The target is a DUF3219 family protein from Bacillus.

Target sequence: MALHDTDKIDLVSTDNNNEDIVYLTIFDALDWEDEGEHTLLLQDKINTYLTFIENGEIYDTVPELIGKAKFVIRVIAKHELNEYGTQFYHLVRDQLHGAGYGLQFNQRTPNNN

Starting nanobody, numbered sequentially along the chain: QVQLQESGGGLVQAGGSLRLSCAASGNIILVRGYGWYRQAPGKERELVAGITIRGSTNYADSVKGRFTISRDNAKNTVYLQMNSLKPEDTAVYYCAVDIHAGRGGGGSKYYWGQGTQVTVSS

The two are predicted to dock like this:
């Protein structure tokens, strides 16, 4: 699954230590050279994920998630954030939290410029 | 805060065309979809065209085949292309954005632009 497939869910999983938490994972392989395109793709992907939860499609796909209380958008990124990306995720976190969703950002590869 | 600014309205003769633009500011991220609405004097505001974040569109019957809603991802802008305009299309046109407001209660919150006047003369 690539970030350009903004209409698709890359991965749904639960936390091994807290099964009340559901992760909806985005795999982001893009660098930050085209900041505008990058954030538009992330925005579209995030909104697809929220629609998937809110319209109940997630429960049709993974019935075991019925009754789960905490949904977290998780981004697993190949590249470090620059200042633009950091500011973008600050806004994303604030808006997701206002709507009752969590955000988690992880970089997969140490120091891969 | 979400701010929407419409542009592209004006006076046009019947059979003519206009393209409305709606620029969204305030760094809106949690969008369910966008819509164009219109309100003629003495009438209720009505949906003209909508587009979901996944790109699915819908149109009022009165404008099908003449109007096209589209979105420019790079500019965070929504457009309404209006062709074959009729005097009956005269109205104030409003841009709206539907925001994810949470999992409960339908999950929607709407923000509206100020509106732009479209006048179609015979």
């Amino acid at each position: 699954m690539a970030l350009h497939d903004t209409d698709k869910i890359d991965l749904v999983s639960t936390d091994n230590n807290n099964e009340d938490i559901v992760y909806l994972t985005i795999f982001d392989a893009l660098d930050w050279e085209d900041e505008g395109e990058h954030t538009l793709l992330l925005q579209d992907k995030i909104n697809t994920y929220l629609t998937f939860i809110e319209n109940g499609e997630i429960y049709d796909t993974v019935p075991e998630l019925i009754g789960k209380a905490k949904f977290v958008i998780r981004v697993i990124a190949k590249h470090e954030l620059n200042e633009y990306g950091t500011q973008f995720y600050h806004l994303v976190r604030d808006q997701l939290h206002g709507a009752g969703y969590g955000l988690q950002f992880n970089q997969r590869t140490p120091n891969n410029n | 805060q979400v701010q929407l600014q419409e542009s592209g309205g004006g006076l046009v003769q019947a059979g003519g065309s206009l393209r409305l633009s709606c620029a969204a500011s305030g760094n809106i991220i949690l969008v369910r979809g966008y819509g164009w609405y219109r309100q003629a004097p003495g009438k209720e505001r009505e949906l003209v065209a909508g587009i979901t974040i996944r790109g699915s569109t819908n149109y009022a019957d009165s404008v099908k085949g003449r109007f096209t809603i589209s979105r420019d991802n790079a500019k965070n802008t929504v457009y309404l292309q209006m062709n074959s305009l009729k005097p009956e299309d005269t109205a104030v046109y409003y841009c709206a954005v539907d925001i994810h407001a949470g999992r409960g209660g339908g999950g929607s919150k709407y923000y509206w632009g100020q509106g732009t006047q479209v006048t179609v003369s015979s």

The structures, and the effect of each sequence change on binding, were computed rather than measured.

The first variant combined I28->L, V31->T, H100->Y and A101->I in the binder. The backbones of I28 and V31 had hydrogen-bonded to target Q43 and N47, respectively. H100 had lain against target L50, T51 and E54, hydrogen-bonding to the last, while A101 grazed target A99. In this variant, the predicted interaction was greatly weakened. No reliable pose emerged, so no single replacement could be blamed.

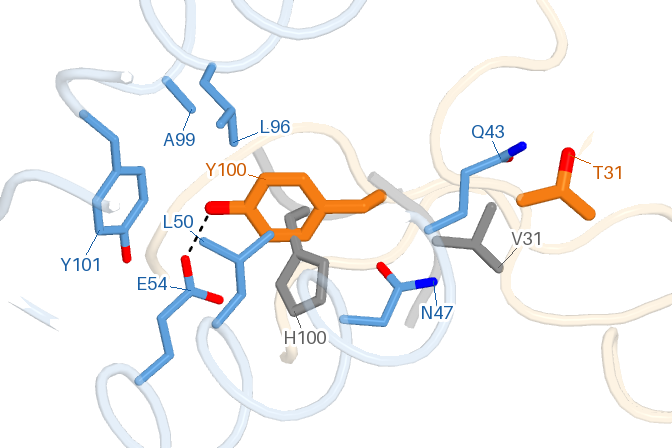
H100->Y and V31->T near target N47, L50 and E54, with old side chains gray, new ones orange and target residues blue. These views use one predicted model apiece and draw its polar contacts as dashes; only those that persist from model to model count as bonds in the text.

I29->T altered a CDR1 residue that had packed against target F88, V92 and Q95, with backbone hydrogen bonds to N47 and Q95. The predicted affinity far exceeded that of the starting design, making this the current lead. T29 touched target F88, L91 and V92 and kept the Q95 bond, while binder N27 gained a hydrogen bond to the backbone of target L91. Some neighboring contacts were lost, suggesting that the smaller, still branched side chain let the loop settle differently.

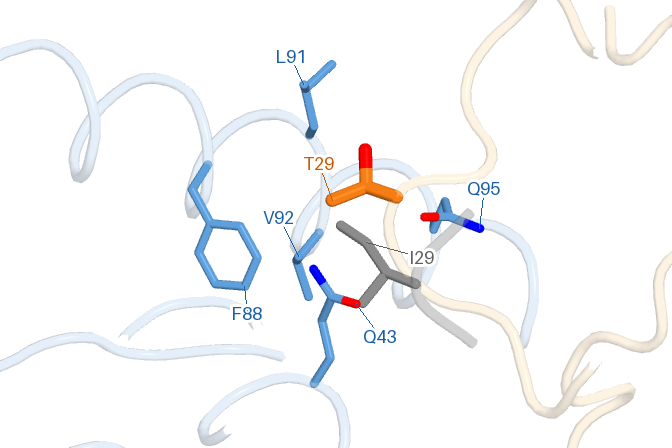
I29->T beside target F88, L91, V92 and Q95.

L30->F came with G107->S. Binder L30 had nestled against target Q43, I46 and L96, its backbone bonded to Q95, whereas G107 only brushed target E54. When both were introduced, the modelled complex was much weaker and could not be placed with confidence. A rigid ring may have crowded the leucine's site, though the serine could also have mattered.

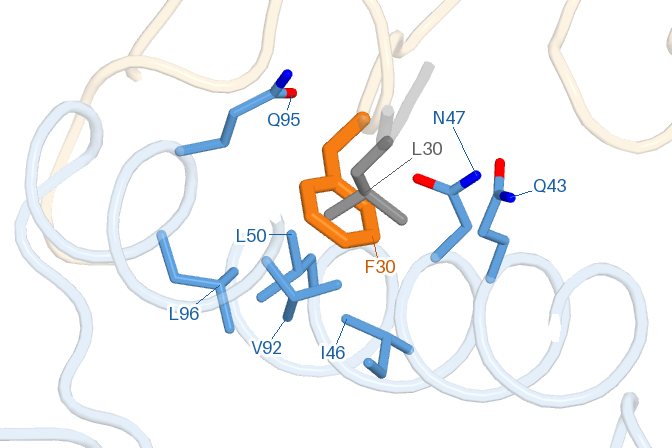
L30->F among target Q43, I46, Q95 and L96.

N27->L replaced a binder residue that had touched target L91 and Q95 and hydrogen-bonded to both. In this variant, the computed interaction was sharply weakened, leaving no dependable pose. Leucine is similar in size to asparagine but lacks its amide, so losing the bond to the L91 backbone was a likely cause.

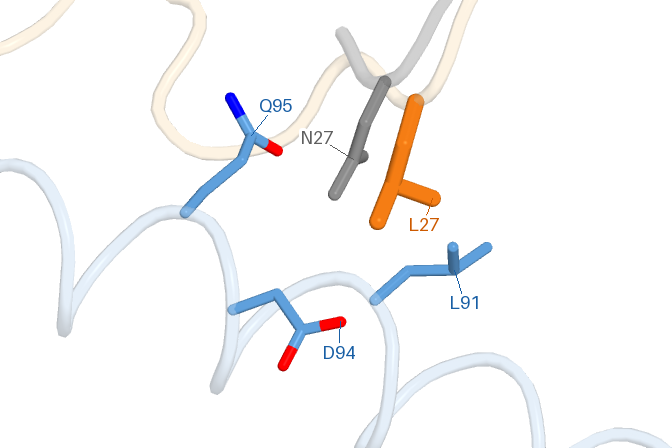
N27->L near target L91, D94 and Q95, overlaid on the lead's pose.

The next variant carried T29->I, R32->L, G102->Y and G107->L. Binder T29 had rested on target F88, L91 and V92, and the backbone of G102 had bonded to target E54. R32 and G107 had made only glancing contacts. The expected affinity trailed far behind that of the current lead, and the pose was uncertain. Restoring isoleucine probably undid the earlier gain, and replacing two glycines may have strained CDR3.

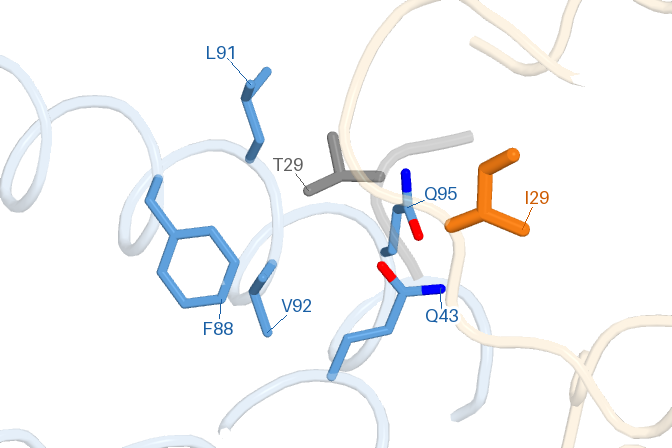
T29->I beside target F88, L91 and V92.

L30->Y was paired with R103->K. Binder L30 had sat against target Q43, I46 and L96. R103 had stretched across target I53, F71 and Y101, hydrogen-bonding to the backbones of K68 and A69. With these introduced, the predicted complex was far weaker and had no trustworthy pose. A ring at position 30 was again a suspect, but lysine's effect could not be separated.

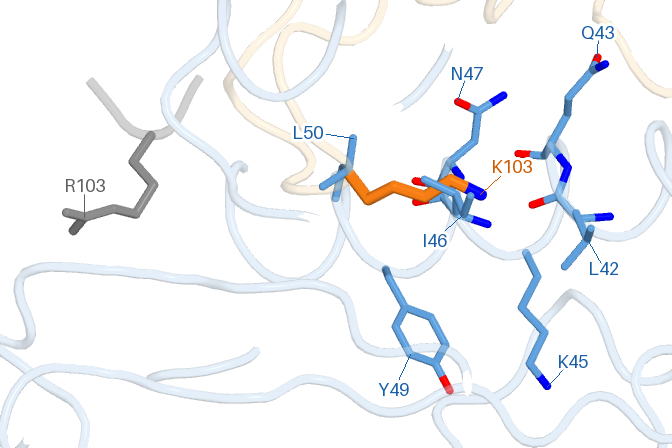
R103->K overlaid on the lead's pose, with target Q43, I46, N47 and L50 drawn.

V31->Y and R32->K changed adjacent CDR1 residues. V31 had bonded to target N47 through its backbone, and R32 had skimmed target N47 and E54. In this variant, the modelled interaction was strengthened, and it became the current lead. Y31 kept the backbone bond and K32 remained peripheral. Binder L30 gained contact with target V92 and binder H100 with target T51, while binder I53 lost target L40 and D44. Any benefit was probably indirect.

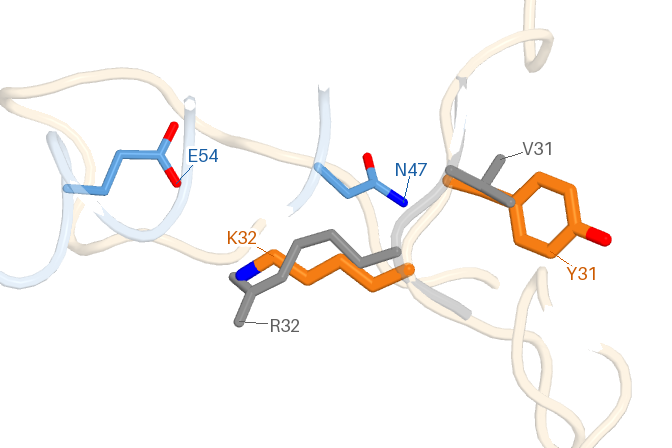
V31->Y and R32->K near target N47 and E54.

L30->Q, K32->R, R54->I and R103->L were tried together. Binder L30 had packed among target Q43, I46, V92 and L96, and K32 had grazed target N47. Binder R54, in CDR2, had formed a salt bridge with target D44, and R103 had covered target I53, F71 and Y101. The predicted affinity fell far short of the current lead's, with no convincing pose. A polar amide in a largely hydrophobic site and the missing salt bridge were both plausible causes.

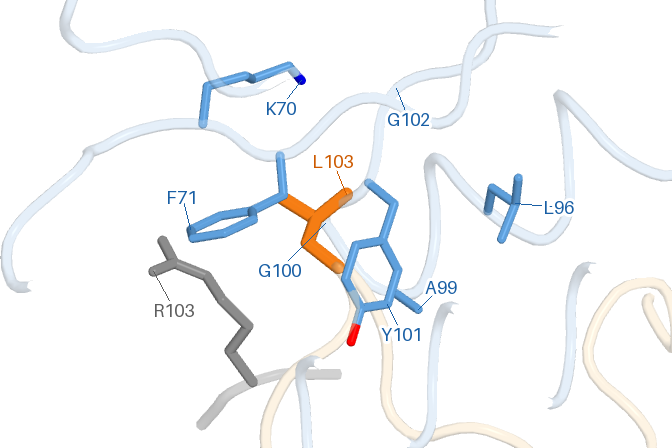
R103->L overlaid on the lead's pose, with target F71, A99 and Y101 drawn.

R54->V changed only the binder arginine that had paired with target D44. When it was introduced, the computed complex was much weaker, and no pose was reliable. Short, uncharged valine cannot form a salt bridge, which suggested that this pairing anchored CDR2.

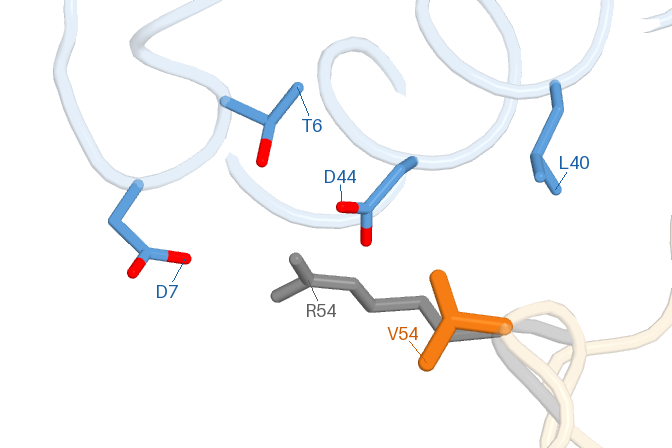
R54->V near target T6, D7, L40 and D44, overlaid on the lead's pose.

T29->S removed a methyl group from a binder residue that had touched target F88 and L91, with backbone bonds to Q43 and Q95. In this variant, the predicted interaction was weakened. S29 kept both bonds and the L91 contact but no longer reached F88. Threonine seemed to offer a useful intermediate size between serine and isoleucine.

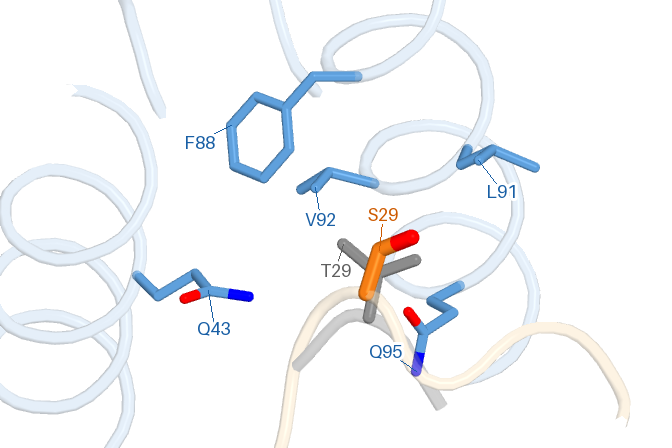
T29->S beside target Q43, F88, L91 and Q95.

N27->T altered the binder asparagine that had rested on target L91 and bonded to its backbone. The expected affinity lay far below that of the current lead. T27 lost L91 and merely brushed target Q95. Polarity alone was apparently insufficient, perhaps because threonine's hydroxyl cannot reach as far as asparagine's amide.

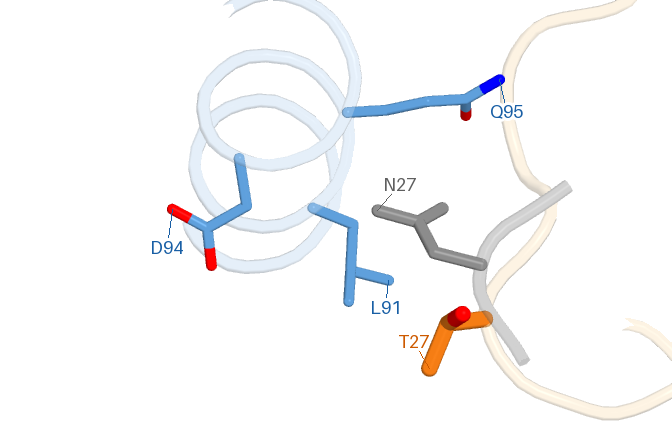
N27->T near target L91, D94 and Q95.

N27->W came with R103->V. Binder N27 had held target L91, while R103 had contacted target I53, F71 and Y101 and the backbones of K68 and A69. With both introduced, the modelled complex was far weaker. W27 found no stable contact, and V103 retained only F71 and Y101. Given the earlier results, losing N27 may have been enough, leaving valine's share unclear.

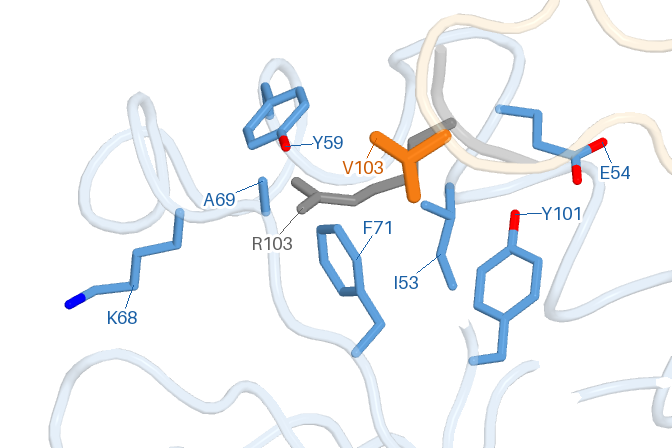
R103->V near target I53, K68, A69, F71 and Y101.

Another variant combined L30->I, Y34->F, D98->E and R103->L. Binder L30 had touched target Q43, I46, V92 and L96, and R103 had spanned target I53, F71 and Y101. Y34 and D98 had no lasting target contacts. Here the predicted interaction was strengthened, and all four replacements passed into the current lead. I30 traded packing against L96 for Q95, while F34 and E98 still made no steady contact. L103 gave up arginine's hydrogen bonds and lay against target I53, E54, Y59 and F71. Leucine plausibly suited this mostly hydrophobic patch, although no replacement could be credited alone.

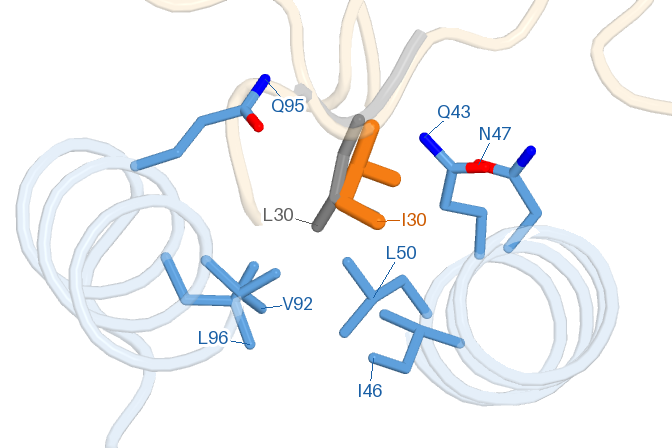
L30->I among target Q43, I46, V92, Q95 and L96.

K32->S accompanied I53->N. Binder K32 had lightly touched target N47, T51 and E54, and binder I53 had packed against target Q43 and D44. The computed affinity trailed the current lead's by a wide margin, with no credible pose. Losing nonpolar packing in CDR2 may have been responsible, as may losing a positive charge near E54.

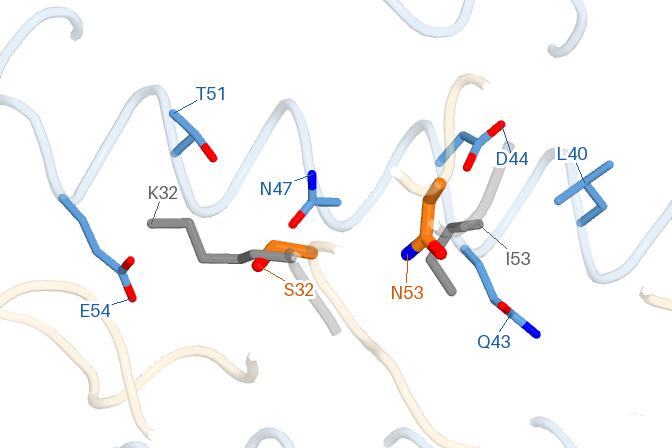
I53->N and K32->S near target Q43, D44, N47 and E54.

I28->V was paired with I53->M. Binder I28 had grazed target Q95, and binder I53 had leaned on target Q43 and D44. When these were introduced, the predicted complex was essentially no different, so the current lead stayed. V28 still grazed Q95, and M53 kept only Q43. Both positions seemed to tolerate another nonpolar side chain.

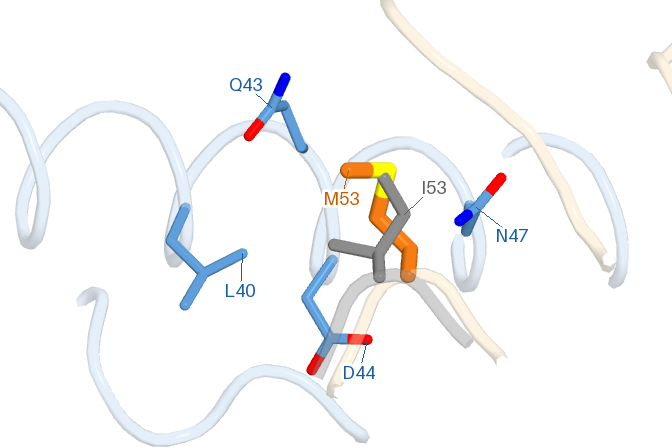
I53->M near target L40, Q43, D44 and N47.

I30->Y came with I99->Q. Binder I30 had fitted among target Q43, I46, V92 and Q95, while I99 had only brushed target Q95. In this variant, the modelled interaction was greatly weakened and the pose unresolved. Every aromatic residue tried at position 30 had fared badly, suggesting limited room, though each had come with another replacement.

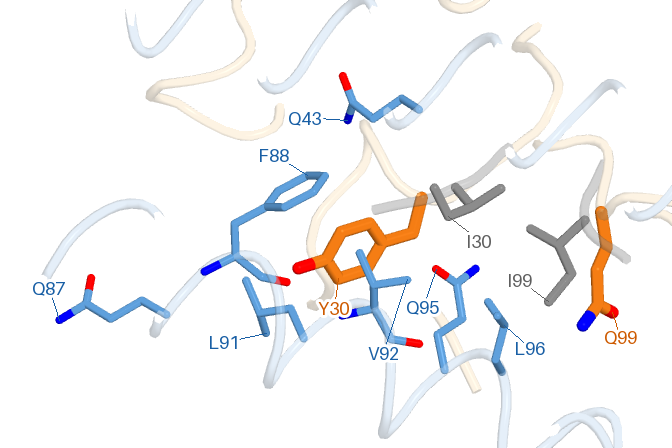
I30->Y and I99->Q overlaid on the lead's pose, with target Q43, V92, Q95 and L96 drawn.

Y31->W and A101->I enlarged two binder residues. Y31 had bonded to target N47 through its backbone, and A101 had skimmed target E54 and A99. The expected affinity roughly equaled that of the current lead, which was retained. Both new residues kept those contacts, and the extra bulk probably had little target surface to engage.

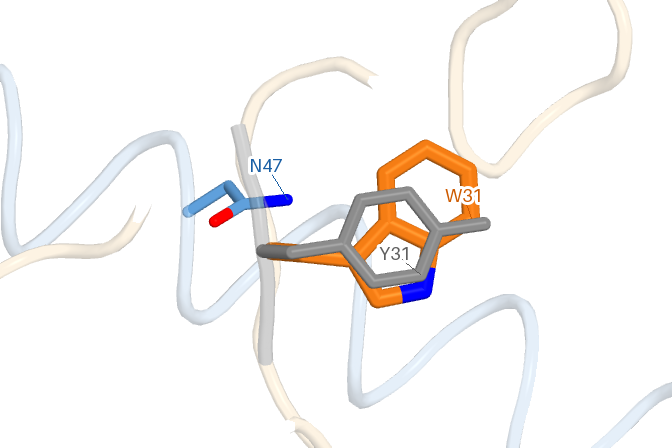
Y31->W beside target N47.

T29->G, K32->F, H100->M and G107->R were made together. Binder T29 had touched target F88 and L91. H100 had packed against target N47, L50 and E54, hydrogen-bonding to N47 and E54, while K32 and G107 were peripheral. With these introduced, the predicted complex was much weaker and lacked a dependable pose. Glycine removed threonine's packing and methionine could not reproduce histidine's hydrogen bonds, so either might have contributed.

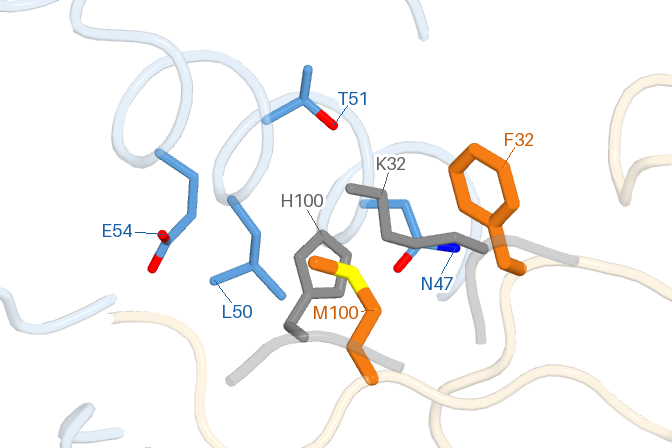
H100->M and K32->F near target N47, L50, T51 and E54.

The best design carried I29->T, L30->I, V31->Y, R32->K, Y34->F, D98->E and R103->L. Its interface was modelled with confidence, and its predicted binding far surpassed that of the starting nanobody.

Final sequence: QVQLQESGGGLVQAGGSLRLSCAASGNITIYKGFGWYRQAPGKERELVAGITIRGSTNYADSVKGRFTISRDNAKNTVYLQMNSLKPEDTAVYYCAVEIHAGLGGGGSKYYWGQGTQVTVSS

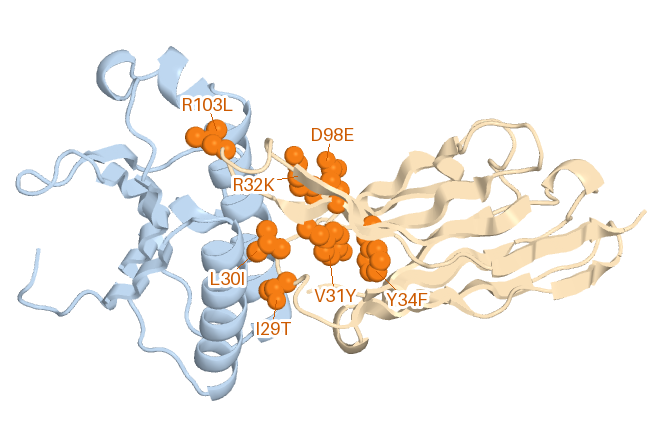
The whole final complex, with the target pale blue, the binder pale orange and side chains differing from the start as orange spheres.

Against this target, the predictions favored a CDR1 fitted closely to the helical surface. Single replacements supported asparagine at binder position 27, bonding to the backbone of target L91, and threonine at 29, against target F88 and L91. They also supported arginine at binder position 54, paired with target D44.

Evidence from combined replacements was less direct. It favored isoleucine or leucine at binder position 30, against target I46 and V92, and a nonpolar residue at 53, against target Q43. It also favored histidine at 100, bonding to target N47 and E54, and was consistent with leucine at 103, over target I53, Y59 and F71. Binder positions 28, 31 and 101 appeared more permissive. The predictions argued against replacing binder N27 or R54, resizing T29 and, more tentatively, placing aromatic or polar side chains at position 30.